Changing a nanobody against a Phnomibacter monooxygenase

The target is the antibiotic biosynthesis monooxygenase from Phnomibacter.

Target sequence: MQPLTRVVKLTLMPEHIEAFRQIFQEHKQHIAAFEGCLELNAYQDNQEPHVFFTISRWSHTQALDNYRYSEFFKLLWSRVKPMFAAKAVAHSMTVV

Starting nanobody, numbered sequentially rather than by an antibody scheme: EVQLVESGGGLVQAGGSLRLSCVASGITISDRYMAWYRQPPGNERDWVATINKDTLRYADSVKGRFTVSRDNAKNTLYLQMNSLEPEDTATYYCWDIRKDIWGQGTLVTVSS

Folding the sequences together gives this model.
Amino acid sequence: MQPLTRVVKLTLMPEHIEAFRQIFQEHKQHIAAFEGCLELNAYQDNQEPHVFFTISRWSHTQALDNYRYSEFFKLLWSRVKPMFAAKAVAHSMTVV
Amino acid sequence: EVQLVESGGGLVQAGGSLRLSCVASGITISDRYMAWYRQPPGNERDWVATINKDTLRYADSVKGRFTVSRDNAKNTLYLQMNSLEPEDTATYYCWDIRKDIWGQGTLVTVSS
Repeated sequence: MQPLTRVVKLTLMPEHIEAFRQIFQEHKQHIAAFEGCLELNAYQDNQEPHVFFTISRWSHTQALDNYRYSEFFKLLWSRVKPMFAAKAVAHSMTVV
Repeated sequence: EVQLVESGGGLVQAGGSLRLSCVASGITISDRYMAWYRQPPGNERDWVATINKDTLRYADSVKGRFTVSRDNAKNTLYLQMNSLEPEDTATYYCWDIRKDIWGQGTLVTVSS
């Protein structure tokens, strides 16, 4: 049903922490403006500063998919993926 | 070679209007995912507006005042800016997302 919450854990190489923060800040309103995006935030782990979580909420699965398969997402991902020290881990979750 | 060239910036008084142009070469802009961003002095570049096929989106700070459009015959993207405020002072950039190409920017200064 709907809505859903998407959590993505990102583990960055330490030298890329600031570059990642700048990319997210530059584009966050653009991401949040996708139809069906209800909330979007990024969080930095207090103990492991190279670990970030993005938490977003979407009105339904197709809204998330429209973002994830957009040319915009593909470009952003291509820029941030080389910054990762480990593969991103993502979960899409529904309120119980 | 793909190029985007912005123009139409300048000095304008608060409450005034400007129309920015972004002329593209090396790509055909019809139906493409393009955006306007702006960089206020001393700050990071921020999203302003997007046009993607039939979909238009605007940052909250510009909704109702700014309009993005394109003229496919002239291969030009426009940003019509009305009711300008001093906070709109920035260098404005157009961006073609697919090619990841930015223009050189055009400066808009809004005086009180």

Every structure and binding effect described here is computed, not measured.

The first candidate changes tyrosine 33 to phenylalanine in the binder's CDR1. The predicted result is a large loss in binding relative to the reference, meaning the best design so far, here the starting nanobody. Tyr33 hydrogen-bonds to target His30 and rests against His30, Phe34 and Phe72. Phenylalanine keeps the ring but lacks the hydroxyl, and no reliable complex emerges, which suggests that the hydrogen bond matters.

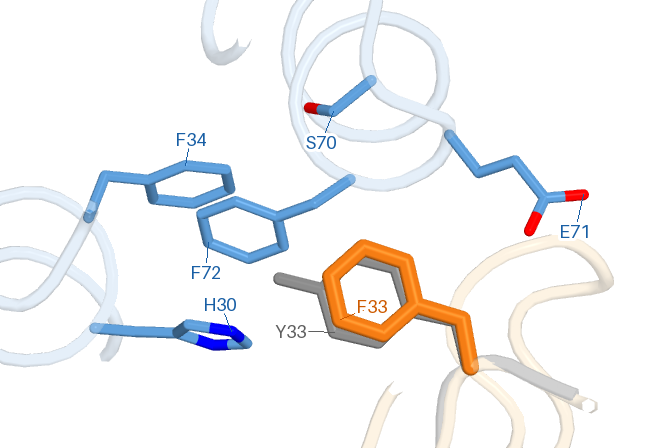
Tyrosine 33 (old side chain, gray) to phenylalanine (new, orange), with target His30, Phe34 and Phe72 (blue). These views use one predicted model apiece and draw its polar contacts as dashes; some don't hold up in repeat predictions, and the text doesn't count them.

The variant taking tyrosine 33 to histidine is predicted to bind more tightly than the reference, and replaces it. His33 keeps the hydrogen bond to target His30 and the contact with Phe72, although it no longer packs against His30 or Phe34. Binder Glu44 also comes near the like-charged target Glu18. A polar ring seems to suit the position, but these contacts do not explain the gain.

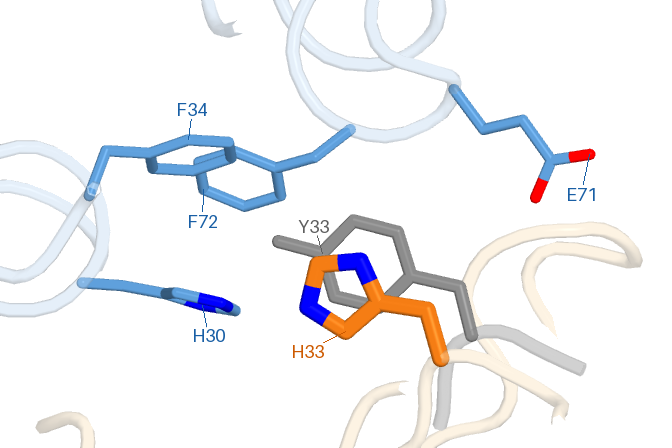
Tyrosine 33 to histidine, with target His30, Phe34 and Phe72.

With arginine 57 to aspartate and alanine 59 to serine in CDR2, plus arginine 98 to isoleucine in CDR3, predicted binding weakens sharply. Binder Arg57 and Arg98 form salt bridges with target Glu35 and Glu71, respectively, while Ala59 grazes target Gln29. The variant cannot be placed with confidence. Repulsion between the new aspartate and Glu35 is plausible, but no single change can be blamed.

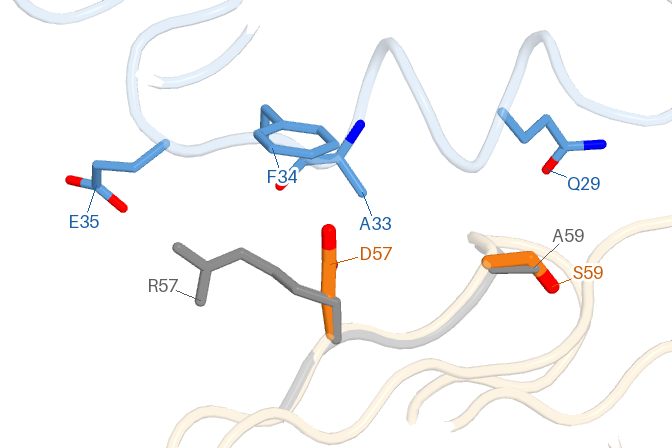
Arginine 57 to aspartate and alanine 59 to serine, with target Gln29, Ala33 and Glu35.

There is reason to expect that arginine 98 to tyrosine, alone, makes binding much weaker. Arg98 lies against target Glu71 and pairs with its charge, whereas the tyrosine variant has no dependable pose. Either the missing charge or a poor fit of the rigid ring could be responsible, so this does not show that the salt bridge is essential.

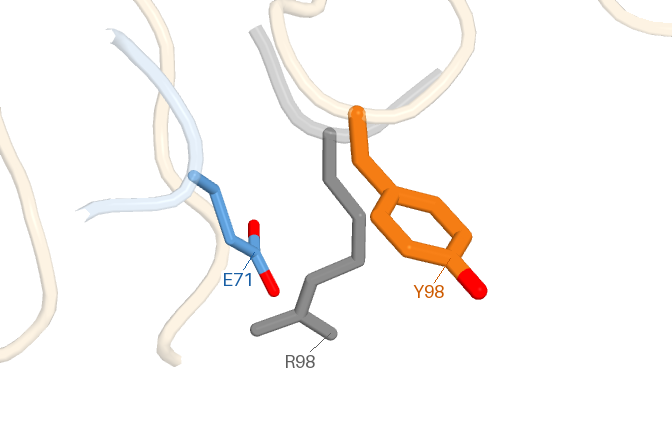
Arginine 98 to tyrosine, with target Glu71.

Here alanine 59 to leucine is examined. Modelled binding is enhanced, and this candidate, carrying His33 and Leu59, becomes the reference. Where alanine only brushes target Gln29, leucine packs against it. The longer nonpolar side chain probably covers surface that a methyl group cannot reach.

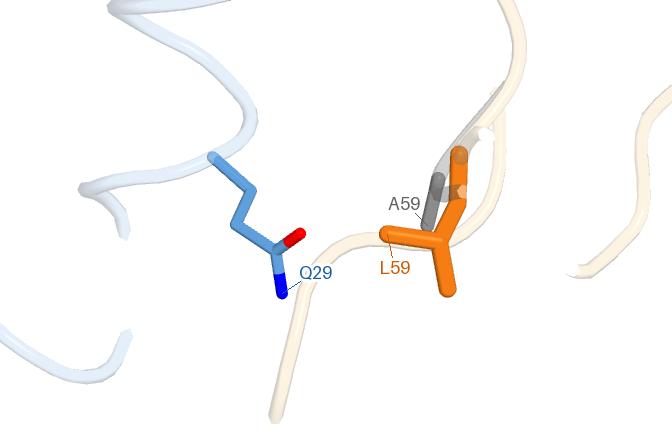
Alanine 59 to leucine, with target Gln29.

After alanine 35 to leucine in CDR1, the binder is expected to show a large loss in affinity. Ala35 scarcely reaches target His30. Leu35 presses on it, and binder Asp46 gains a hydrogen bond to target Gln29. However, binder His33 loses its hold on target His30 and Phe72, and binder Ile97 leaves target Glu71. The added bulk appears to displace more valuable contacts.

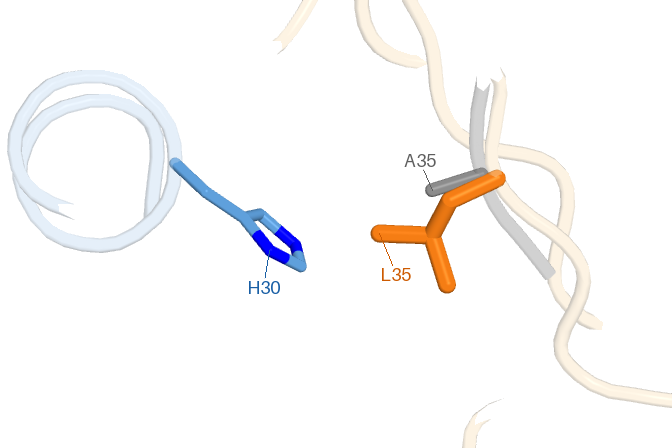
Alanine 35 to leucine, with target His30.

For threonine 50 to isoleucine in CDR2, the computed result is a large loss in binding relative to the reference. Thr50 hydrogen-bonds to target His30. Isoleucine is larger and has no hydroxyl, and the variant finds no convincing placement. A small polar group seems to be needed beside this histidine.

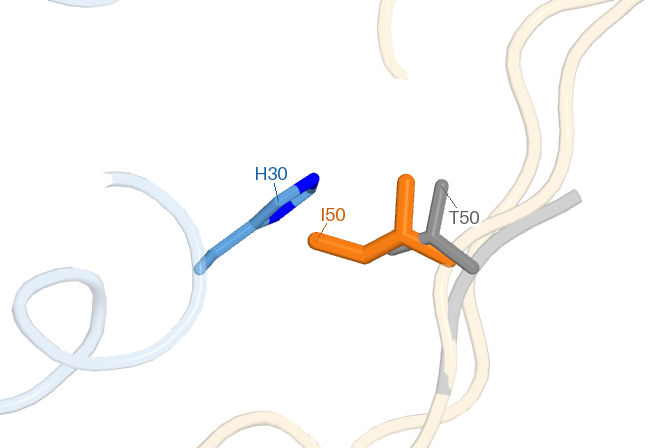
Threonine 50 to isoleucine, with target His30.

The variant combining arginine 57 to lysine with two CDR3 changes, isoleucine 97 to valine and aspartate 100 to serine, is predicted to bind far less tightly. In the reference, Arg57 pairs with target Glu35, Ile97 contacts target Glu71 and Phe72, and Asp100 leans on target Leu75. All three side chains shorten, possibly costing reach, but the pose is uncertain and their effects cannot be separated.

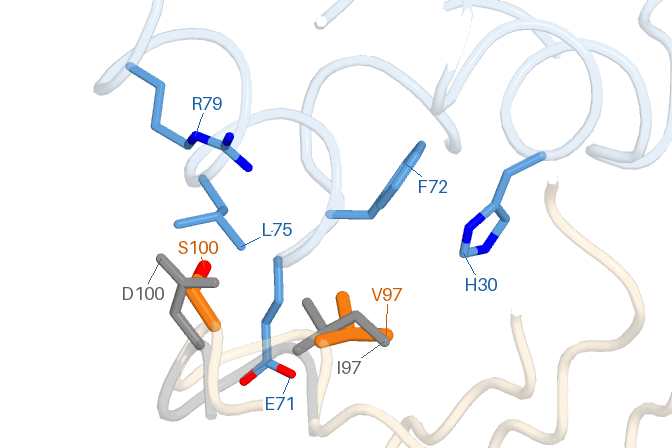
Isoleucine 97 to valine and aspartate 100 to serine, with target Glu71, Phe72, Leu75 and Arg79.

With histidine 33 to tyrosine, asparagine 52 to tyrosine and leucine 59 to alanine, modelled binding weakens greatly. Tyr33 recovers its original contacts with target His30, Phe34 and Phe72, while Ala59 again hardly meets target Gln29. Position 52, in CDR2, makes no lasting contact with either side chain. Undoing both earlier gains probably contributes, though the share of Tyr52 is unknown.

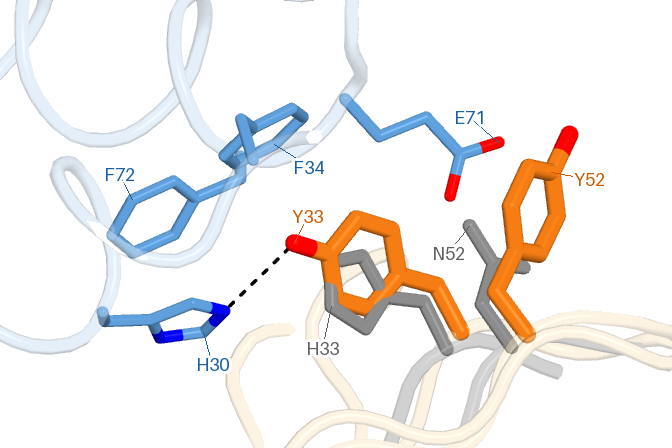
Histidine 33 to tyrosine and asparagine 52 to tyrosine, with target His30, Phe34 and Phe72.

Changing tryptophan 95 to tyrosine in CDR3 can be expected to make binding much weaker. Trp95 spans His27, Phe72 and Leu75 on the target's helices, whereas Tyr95 reaches only His27. Binder Arg57 also loses its salt bridge to target Glu35, and Ile97 its contact with target Glu71. A single ring is apparently too small for this largely nonpolar patch.

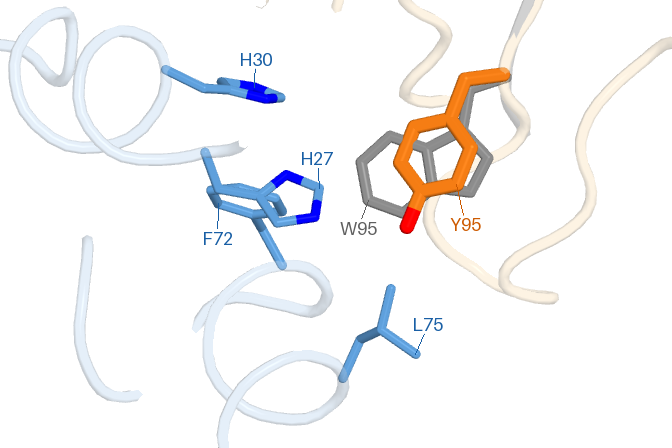
Tryptophan 95 to tyrosine, with target His27, Phe72 and Leu75.

Next, arginine 57 to glutamate is examined. Predicted binding is greatly diminished. Arg57 forms a salt bridge with Glu35 in a target loop, but Glu57 holds no stable contact. The binder shifts, and its His33 lets go of target His30 and Phe72. Repulsion between the two carboxylates is the likely cause.

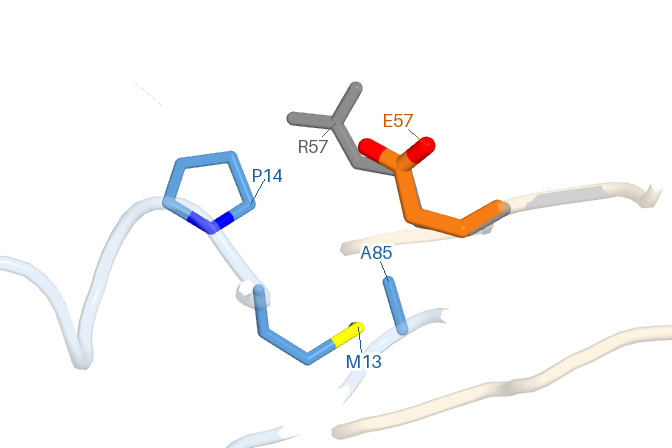
Arginine 57 to glutamate, with the earlier binder overlaid on the variant's pose beside target Met13, Pro14 and Ala85.

After aspartate 100 to leucine, the binder shows a large computed loss in affinity. Asp100 rests on target Leu75, which might seem a good partner for leucine, yet no trustworthy complex results. In the starting design Asp100 also pairs with target Arg79, so an acidic group may suit these surroundings better.

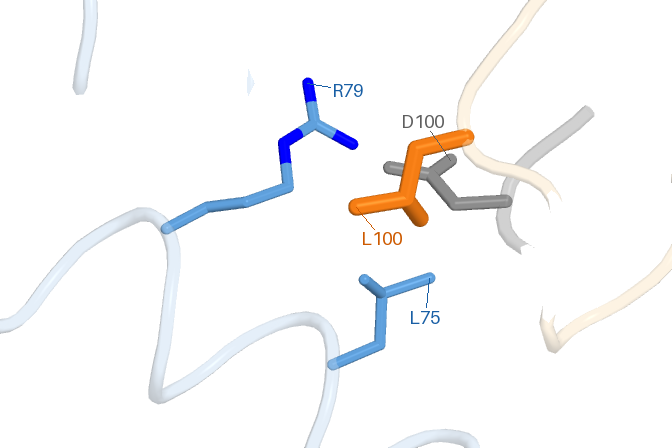
Aspartate 100 to leucine, with target Leu75 and Arg79.

For histidine 33 to leucine, arginine 57 to tryptophan and arginine 98 to glutamate together, the predicted result is a large loss in binding. The changes remove the groups that hydrogen-bond to target His30 and pair with target Glu35 and Glu71, and the binder's position becomes unclear. Any of the three could contribute.

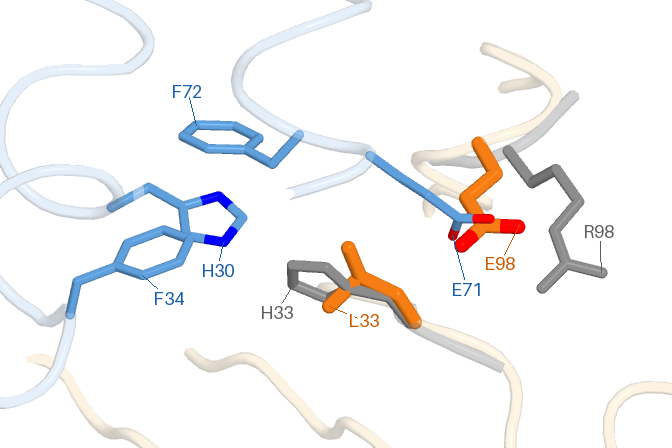
Histidine 33 to leucine and arginine 98 to glutamate, with target His30, Glu71 and Phe72.

The threonine 50 to aspartate variant is expected to bind far less tightly than the reference. Asp50 keeps the hydrogen bond to target His30 and adds packing against it. Yet binder His33 loses target His30 and Phe72, and binder Arg57 loses its salt bridge to target Glu35. Hydrogen bonding alone seems insufficient here, and the charge or shape of aspartate may unsettle its neighbours.

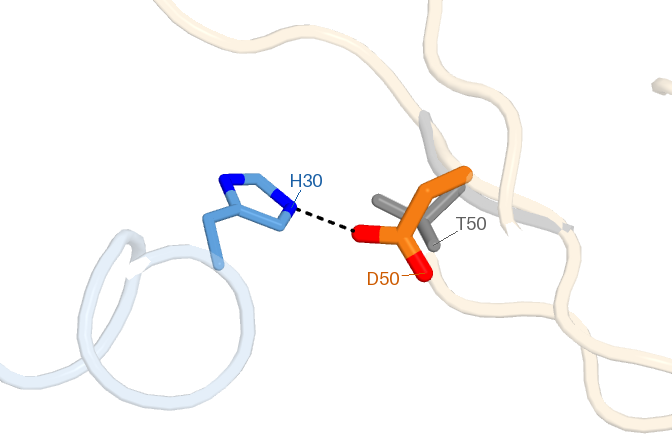
Threonine 50 to aspartate, with target His30.

With histidine 33 to arginine, leucine 59 to phenylalanine and aspartate 100 to asparagine, computed binding weakens severely. The original side chains engage target His30 and Phe72, Gln29, and Leu75, respectively. The variant adds bulk and raises the net charge, but without a credible pose the cause remains open.

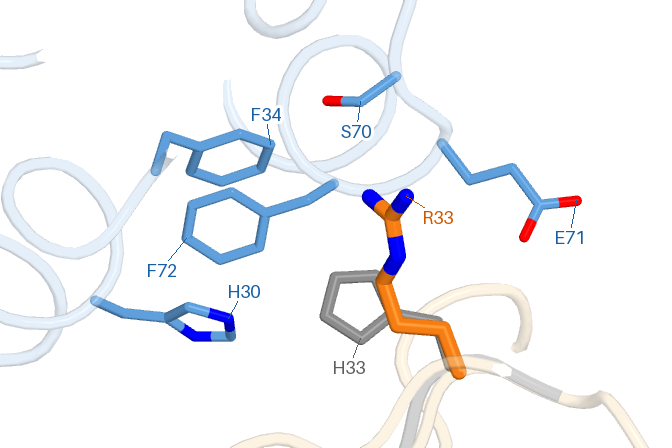
Histidine 33 to arginine, with target His30, Phe34 and Phe72.

There is reason to expect that isoleucine 97 to valine, alone, leaves binding about the same, and the reference keeps isoleucine. Val97 still contacts target Glu71 and Phe72, and binder His33 adds packing against target His30. The extra carbon appears dispensable, so the earlier loss involving Val97 more likely arises from Lys57, Ser100 or the combination.

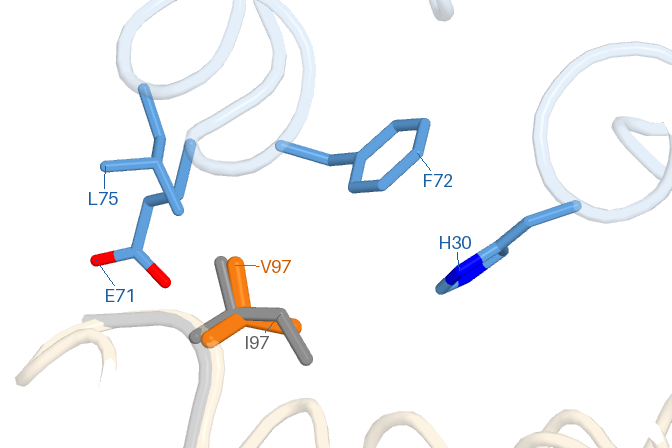
Isoleucine 97 to valine, with target Glu71 and Phe72.

Here aspartate 31 to asparagine, histidine 33 to tyrosine and arginine 98 to glycine are examined together. Predicted binding is enhanced, and this candidate becomes the reference. Position 31, in CDR1, has no persistent contact before or after. Tyr33 keeps the hydrogen bond to target His30 and the contact with Phe72, and adds packing on His30. Gly98 gives up the salt bridge and only skims target Glu71, so that bridge is dispensable in this setting. Glycine may let CDR3 relax, but the contacts do not explain the gain and no change can be credited alone.

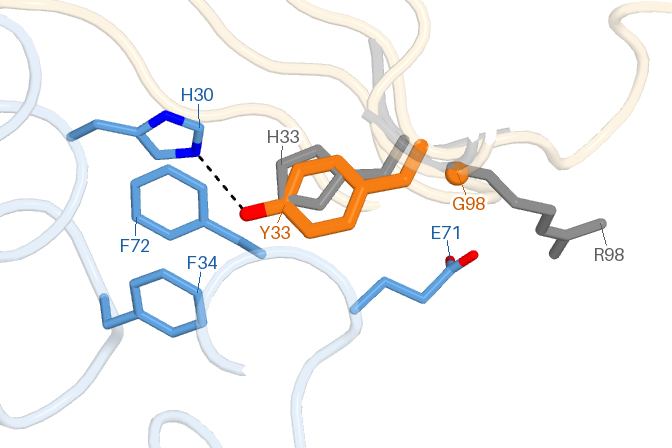
Histidine 33 to tyrosine and arginine 98 to glycine, with target His30, Glu71 and Phe72.

After tryptophan 95 to threonine, the binder is predicted to lose much affinity relative to the new reference. Thr95 keeps none of the contacts with target His27, Phe72 and Leu75. Binder Tyr33 picks up target Glu71 and Leu75, and Thr50 settles against target His30. Meanwhile binder Tyr37 loses its hydrogen bond to His30, and Ile97 and Asp100 part from target Glu71 and Leu75. The rearrangement apparently cannot replace the broad indole ring.

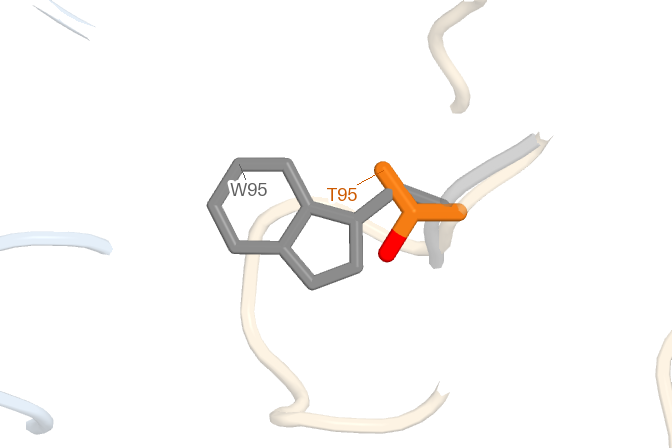
Close-up of tryptophan 95 to threonine.

The best design overall carries aspartate 31 to asparagine, alanine 59 to leucine and arginine 98 to glycine, with position 33 back at tyrosine. Its interface is modelled with confidence, and its predicted binding is far better than at the start.

Final sequence: EVQLVESGGGLVQAGGSLRLSCVASGITISNRYMAWYRQPPGNERDWVATINKDTLRYLDSVKGRFTVSRDNAKNTLYLQMNSLEPEDTATYYCWDIGKDIWGQGTLVTVSS

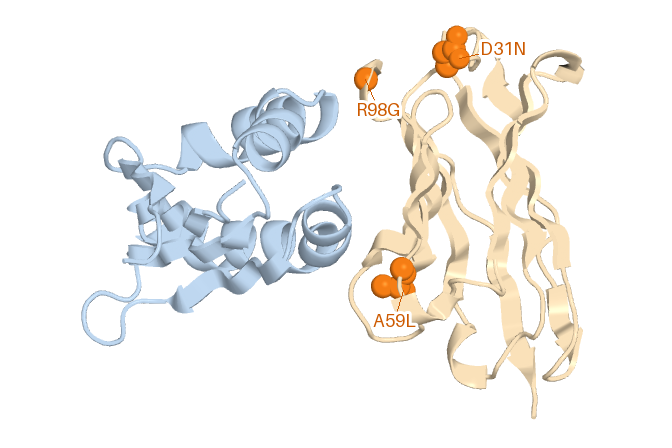
The final complex, with the target pale blue, the binder pale orange and side chains that differ from the start as orange spheres.

The predictions favor a binder that surrounds target His30 with hydrogen bonds, from tyrosine or histidine at 33, framework Tyr37 and a small, neutral threonine at 50, with alanine at 35 leaving room. They favor tryptophan at 95 across target His27, Phe72 and Leu75, isoleucine or valine at 97, and leucine at 59 against target Gln29. Arginine at 57 and aspartate at 100 complement target Glu35 and Arg79. In the framework, Arg45 pairs with target Glu26 and Trp47 covers target Gln29, His30 and Ala33, though these two, like Tyr37, are never varied. Position 98 accepts arginine or, alongside Asn31 and Tyr33, glycine. The predictions argue against a ring without a polar group at 33, bulk at 35, isoleucine or aspartate at 50, an acid at 57, a smaller side chain at 95, tyrosine at 98 and leucine at 100.